# Tuning a nanobody against a DUF2188 domain

The target is a protein containing DUF2188, a domain of unknown function, and the sequence used here may be just one domain of the protein. The binding site spans several of its strands and the loops around them. The binder is a nanobody, a single antibody domain with the binding loops CDR1, CDR2 and CDR3.

Target sequence: MTGKNQWVSPHGDQWAVKGAGNGKATKLFDKKSDALDFAKNVAKNQHSELIGQKQNGQINLKNSYGKDPFPPKDKN

Starting nanobody: QVQLQESGGGLVQPGGSLRLSCAASGDIDSNALLGWYRQSPGKQRELVATIDRRGGAFHVYSVKGRFTISRENAKNAWYLQMNSLKPEDTGVYYCHALLRGLRQSWGQGTQVTVSS

The predicted pose of the binder on its target:
Amino acid sequence: MTGKNQWVSPHGDQWAVKGAGNGKATKLFDKKSDALDFAKNVAKNQHSELIGQKQNGQINLKNSYGKDPFPPKDKN
Amino acid sequence: QVQLQESGGGLVQPGGSLRLSCAASGDIDSNALLGWYRQSPGKQRELVATIDRRGGAFHVYSVKGRFTISRENAKNAWYLQMNSLKPEDTGVYYCHALLRGLRQSWGQGTQVTVSS
Repeated sequence: MTGKNQWVSPHGDQWAVKGAGNGKATKLFDKKSDALDFAKNVAKNQHSELIGQKQNGQINLKNSYGKDPFPPKDKN
Repeated sequence: QVQLQESGGGLVQPGGSLRLSCAASGDIDSNALLGWYRQSPGKQRELVATIDRRGGAFHVYSVKGRFTISRENAKNAWYLQMNSLKPEDTGVYYCHALLRGLRQSWGQGTQVTVSS
């Protein structure tokens, strides 16, 4: 892994995206799905993991994007 | 099977410090997310902090700037340094490992009491 793992966490009525080790959230979103999409793109670009929390703070998602430097080719 | 054992809890005055330790016996997945949770009276167990295999720490907002998680790979151990303690930090603290497939391993818990 070359980049910081990306967290999607509840933040009041919103969802925060924050890199592991950072002091502040990178961005806040109203919808969790938008936060997850943003954090997934960051994790993919940095070859790190996406860690997601539920509203109650429990971790329910841990996906790695650093395992395959040559994903299956797009057929087009 | 992984077994986790906490130590370092106790009674402390507001503004004081404690350091919690977790020792693991058995094999921990190299990708495990290591951490600390706490459970205050009348509340559900909540995440406090995690540390990943590269040392990347995540702290929940309520403890940011006051608590610091760290790990010591050679000893298969991780720690929670708790500074500027407040009465609201009172609770049972559990060390935790999130393993492959979202499997979890928990310690027995250590009491932290911050008396006002």

Residues are numbered sequentially along each chain, without an antibody numbering scheme. All structures and binding effects described here come from computation, and none has been measured. Each design makes one substitution in the working design, the best one so far, and is compared with it.

## F58Y

In CDR2, the binder's F58 rests against the target's W7 and K18. What happens if tyrosine adds a hydroxyl to its ring?

Predicted binding is much weaker, and the starting nanobody remains the working design. No reliable bound structure emerges, so the new contacts are unknown. Possibly the hydroxyl finds neither room nor a hydrogen-bond partner.

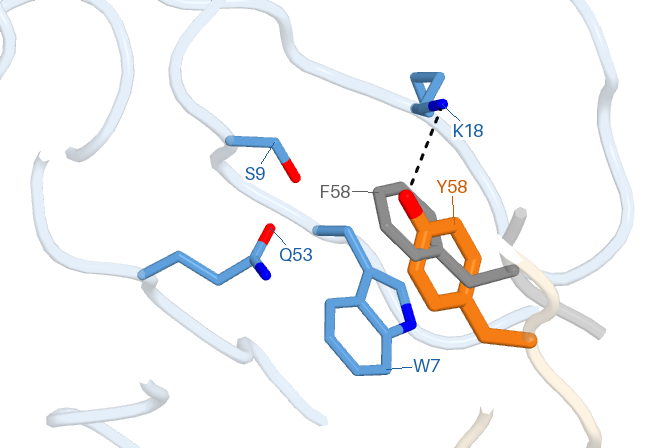
F58Y is shown with the old side chain in gray, the new one in orange, and the target's W7, S9, K18 and Q53 in blue. In every panel, a dashed line is a polar contact in that particular model; the text goes by what most predictions agree on, which may be fewer bonds.

## D52H

The binder's D52, also in CDR2, forms a hydrogen bond with the target's N5. Can histidine take over?

The modelled interaction gets much weaker, and D52 stays. The complex is too uncertain to interpret. Histidine can form hydrogen bonds, but its ring is bulkier than aspartate and lacks the negative charge, and either difference could matter.

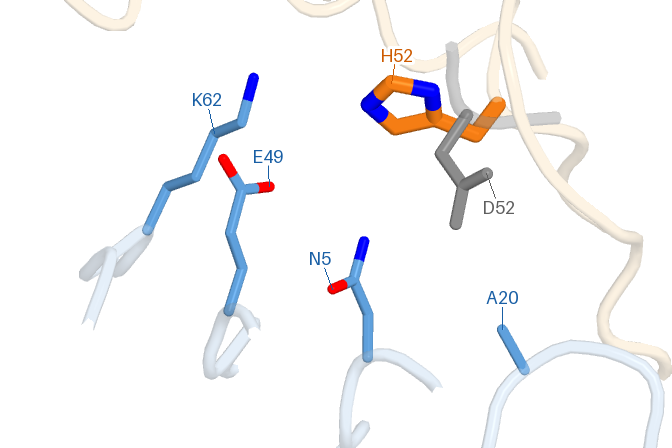
D52H is shown with the target's N5, A20, E49 and K62.

## L33M

From CDR1, L33 touches the target's W7, I51 and K62. How does methionine, also nonpolar but longer and unbranched, fare here?

It makes predicted binding much weaker and is dropped. With no dependable structure to inspect, one can only infer that leucine's compact, branched shape suits the space among these residues.

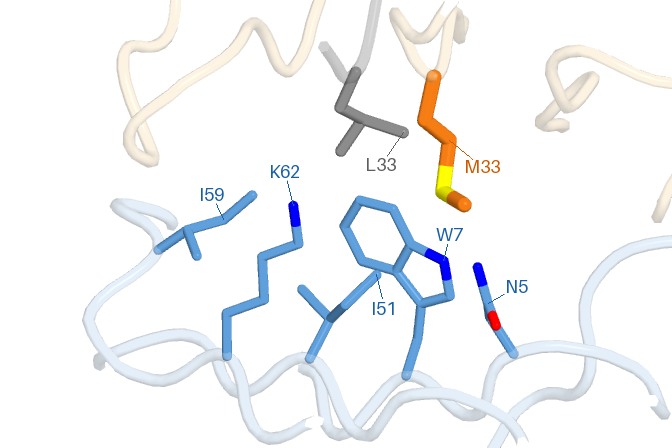
L33M appears with the target's N5, W7, I51, I59 and K62.

## F58L

Leucine replaces the aromatic F58, which lies against the target's W7 and K18. What does a smaller, branched side chain do?

The modelled interaction gets weaker, so phenylalanine stays. The nanobody cannot be placed with confidence. Leucine may be too short to cover the surface that the ring covers.

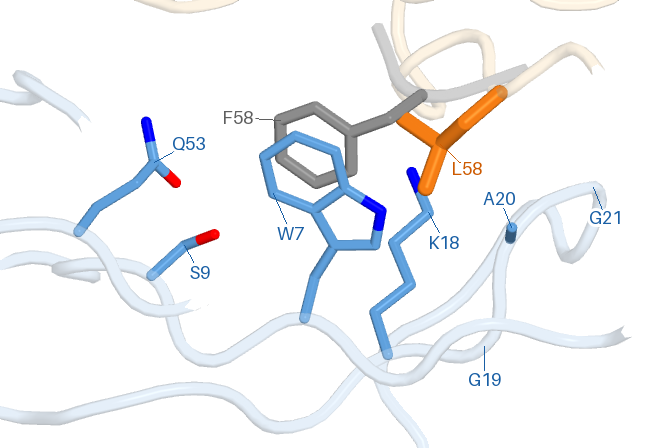
F58L is drawn with nearby target residues, including W7, K18 and A20.

## L34M

The binder's L34, in CDR1, has no lasting contact with the target. Does methionine make a difference?

Predicted binding is essentially unchanged, and the substitution is not kept. M34 has no lasting contact either. Elsewhere, the binder's R100 meets the target's F70, while the binder's K64 comes near the target's K18, which is also positive. These changes bring no net benefit.

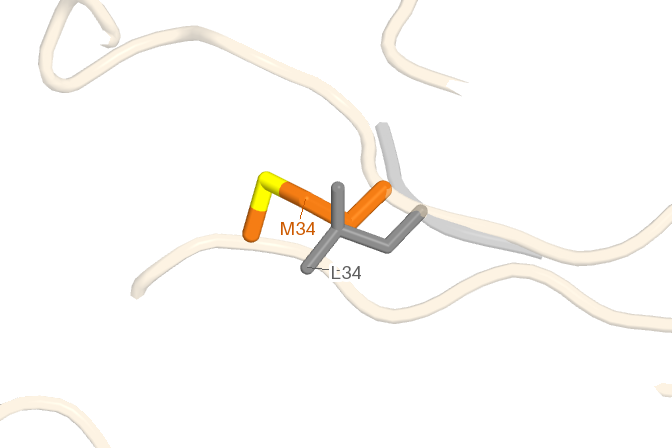
L34M is shown with no target residue close enough to be drawn.

## F58M

Methionine offers a flexible chain in place of the F58 ring that touches the target's W7 and K18. How does this surface receive it?

The modelled interaction gets stronger, and F58M enters the working design. M58 keeps the contacts with W7 and K18 and also reaches the target's A20. In CDR3, the binder's L102 gains a contact with the target's L61. Methionine probably combines reach with adaptability, following a surface that rigid rings and the shorter leucine fit less well.

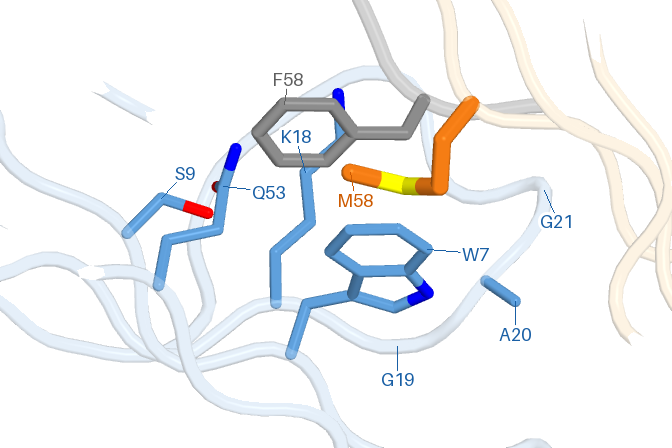
F58M is shown among target residues including W7, K18 and A20.

## R100W

In CDR3, R100 has no consistent contact with the target. What follows from swapping it for a large, aromatic tryptophan?

Predicted binding is weaker, and R100 stays. W100 does settle against the target's F70 and P71, so the contacts alone do not explain the loss. A new contact need not improve the interface as a whole.

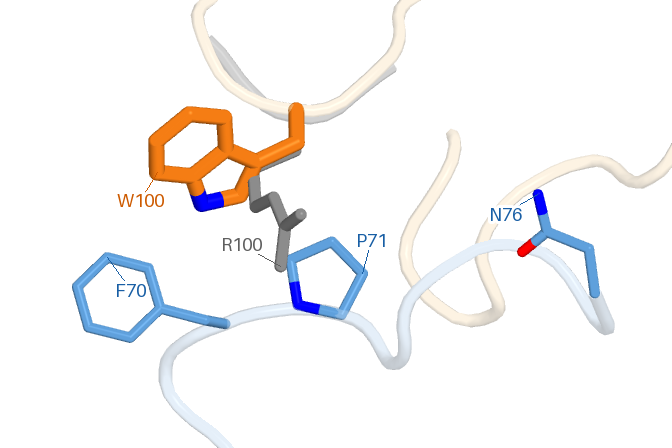
R100W appears with the target's F70, P71 and N76.

## D52G

Glycine removes the side chain with which the binder's D52 hydrogen-bonds to the target's N5. Is that side chain needed?

Without it the modelled interaction gets much weaker, so aspartate is retained. No trustworthy complex is obtained. Since glycine cannot crowd anything, the likely cause is the missing polar group, perhaps along with a looser CDR2.

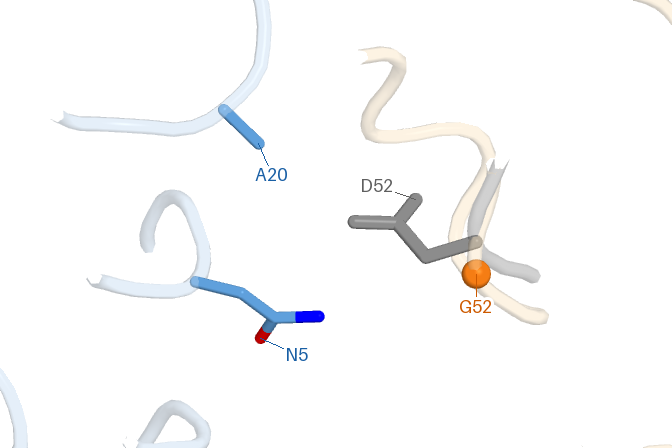
D52G is shown with the target's N5 and A20.

## T50M

The small T50 of CDR2 sits against the target's W7. How does a longer, less polar methionine compare?

Predicted binding is weaker, and threonine stays. M50 still touches W7, and the binder's L33 picks up a contact with the target's K62, but the nanobody shifts on the target. The extra length may push it out of its preferred position.

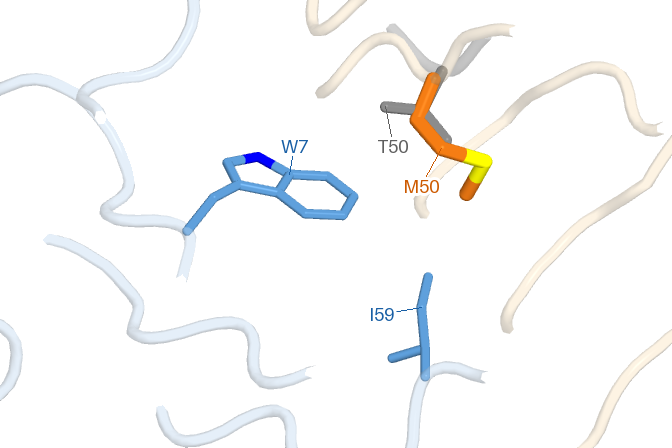
T50M is drawn with the target's W7 and I59.

## G56H

In CDR2, G56 only grazes the target's A20 and G21. What does a histidine side chain do at this spot?

The modelled interaction gets weaker, and the substitution is set aside. H56 contacts the target's K4 and A20, which leaves the loss unexplained. Glycine may allow a backbone shape that a residue with a side chain adopts less easily.

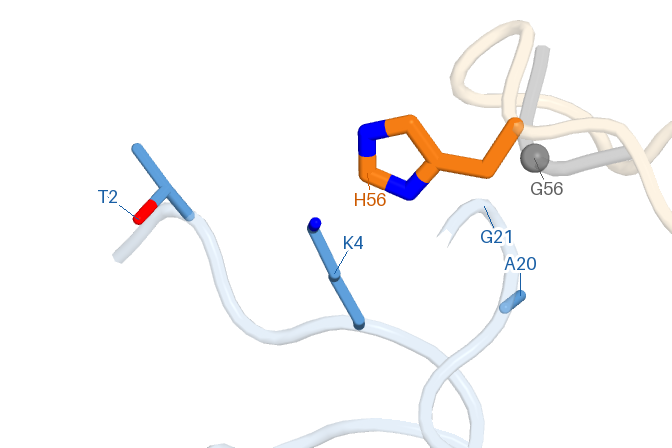
G56H is shown with the target's T2, K4, A20 and G21.

## D52E

Glutamate keeps the charge of D52, the binder's hydrogen-bond partner for the target's N5, and is one carbon longer. Are the two interchangeable?

Predicted binding is much weaker with glutamate, so D52 remains. The bound arrangement is again unresolved. Charge alone appears insufficient, and the carboxylate probably has to sit at the distance that aspartate provides.

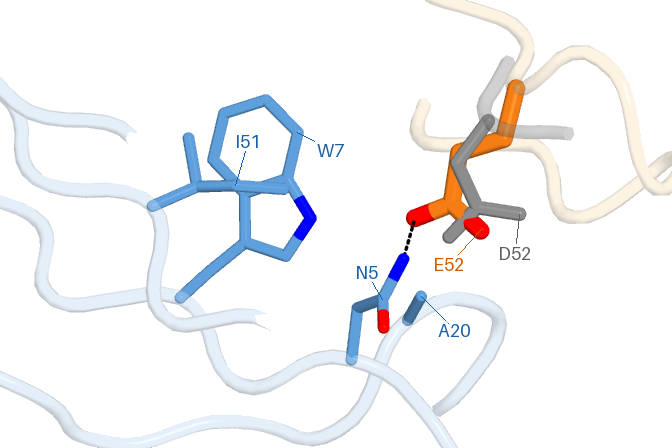
D52E appears with the target's N5, W7, A20 and I51.

## G101I

The binder's G101, in CDR3, makes no stable contact with the target. What happens when it becomes a branched, nonpolar isoleucine?

The modelled interaction gets stronger, and G101I joins F58M in the working design. I101 lies against the target's I59, N60 and L61, while the binder's L102 gives up its contacts with N60 and L61. Isoleucine seems to take over this partly hydrophobic stretch and cover it better than its neighbor does.

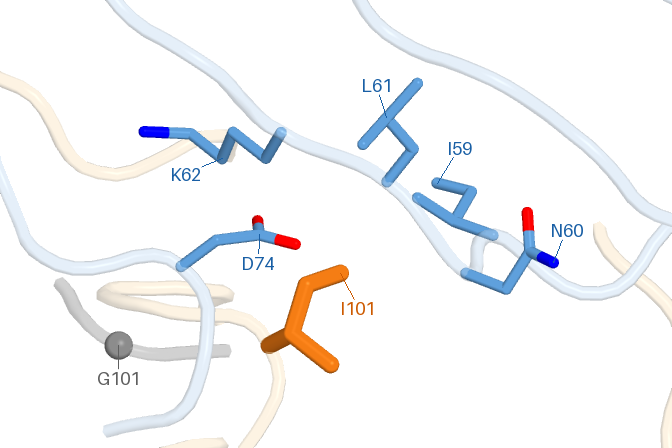
G101I is shown with target residues including I59, N60 and L61, with the old binder overlaid on the new pose.

## L98M

Also in CDR3, L98 touches the target's I59 and K62. What is the effect of exchanging it for methionine?

Predicted binding is stronger, and L98M is carried forward. M98 has the same partners, so the contacts do not account for the gain. A flexible chain may simply fit more closely against I59 and the hydrocarbon part of K62.

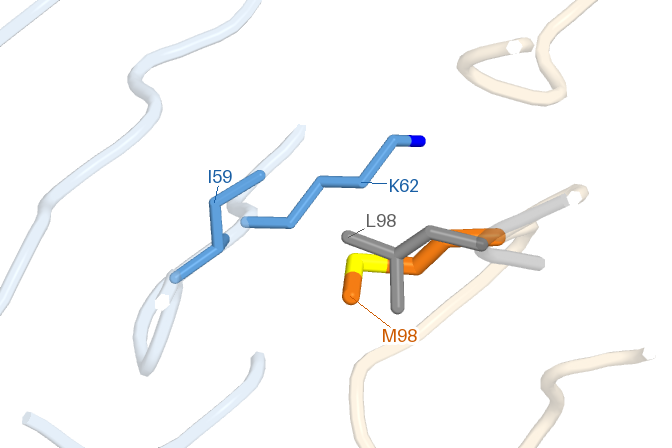
L98M is drawn with the target's I59 and K62.

## D52T

Threonine puts a small, neutral side chain with a hydroxyl in place of D52, which hydrogen-bonds to the target's N5. Can it fill the same role?

The modelled interaction gets much weaker, and aspartate stays. No credible complex results. Together with histidine, glycine and glutamate, this suggests that the position needs both aspartate's length and its carboxylate.

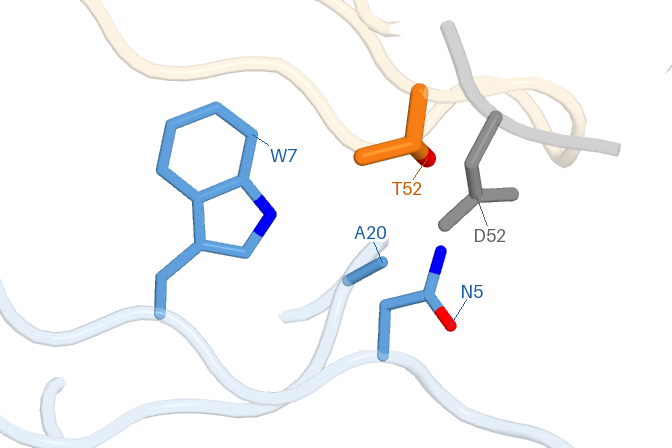
D52T is shown with the target's N5, W7 and A20.

## R100Q

The binder's R100 has no regular partner on the target. Does it matter if glutamine removes its positive charge?

Predicted binding stays about the same, and the working design keeps arginine. Q100 has no regular partner either, although the binder's framework residue R45 gains a hydrogen bond, involving backbone, with the target's Q58. The charge at position 100 seems dispensable, so the loss with tryptophan more likely reflects its bulk or aromatic character.

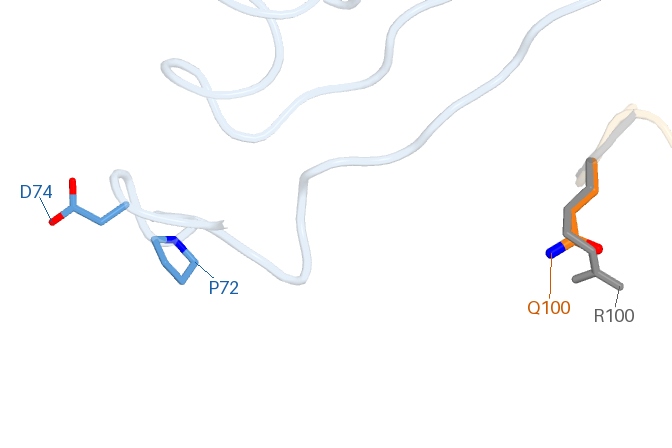
R100Q appears with the target's P72 and D74.

## I101L

The binder's I101 covers the target's I59, N60 and L61. Leucine has the same atoms but branches one carbon farther from the backbone. Does the branch point matter?

The modelled interaction gets much weaker, and isoleucine stays. L101 makes no lasting contact with the target, and the binder's L99 loses its backbone hydrogen bond to the target's K62. Isoleucine's branching may both fit this surface and hold CDR3 in shape, which hydrophobicity alone would not do.

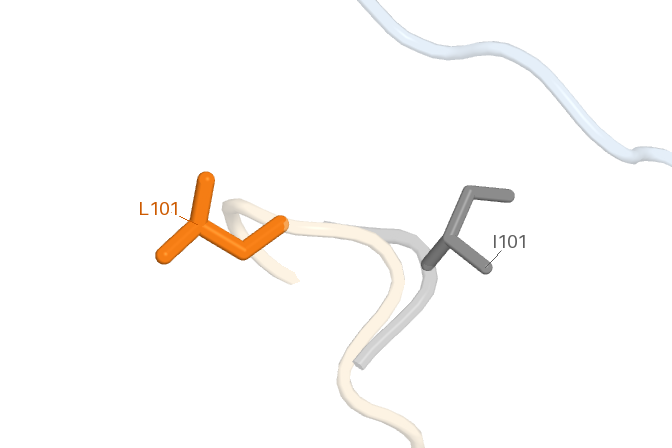
I101L is shown with the old binder overlaid on the new pose and no target residue close enough to be drawn.

## The final design

The best design overall carries F58M, G101I and L98M. Its predicted binding is much stronger than that of the starting nanobody, and its interface is modelled with confidence.

Final nanobody: QVQLQESGGGLVQPGGSLRLSCAASGDIDSNALLGWYRQSPGKQRELVATIDRRGGAMHVYSVKGRFTISRENAKNAWYLQMNSLKPEDTGVYYCHAMLRILRQSWGQGTQVTVSS

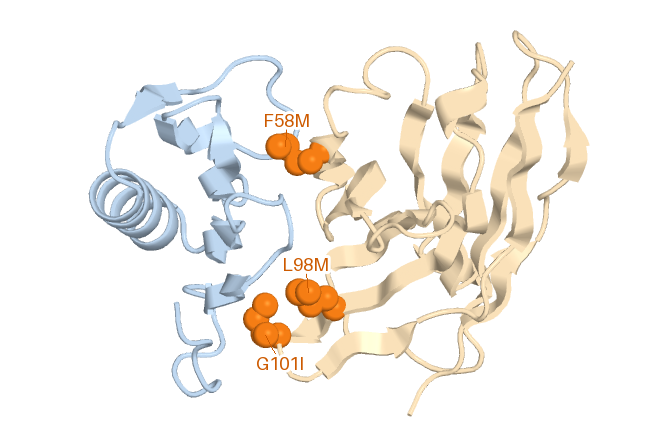
The whole final complex is shown with the target in pale blue, the binder in pale orange, and the side chains that differ from the start as orange spheres.

## What this target wants from a binder

The predictions favor well-fitted nonpolar side chains on two parts of the target. Around its W7, the binder does best with a branched leucine at 33, which also touches I51, a small threonine at 50, and a flexible methionine at 58, which extends to K18 and A20. Along the target's I59 to K62, the preferred CDR3 residues are methionine at 98 and isoleucine at 101.

Among polar contacts, the predictions clearly favor aspartate at 52, paired with the target's N5. The final model also has hydrogen bonds involving backbone from the binder's N31 and L99 to K62, R54 to T2, A57 to G21, and K64 to G23, though these binder positions are not varied here.

The predictions argue against replacing D52, lengthening positions 33 or 50 to methionine, and using tyrosine or leucine at 58 or leucine at 101. Histidine at 56 and tryptophan at 100 are also disfavored despite their added contacts, while L34M and R100Q make little difference. In these models, the length and branching of a side chain matter as much as its chemical class.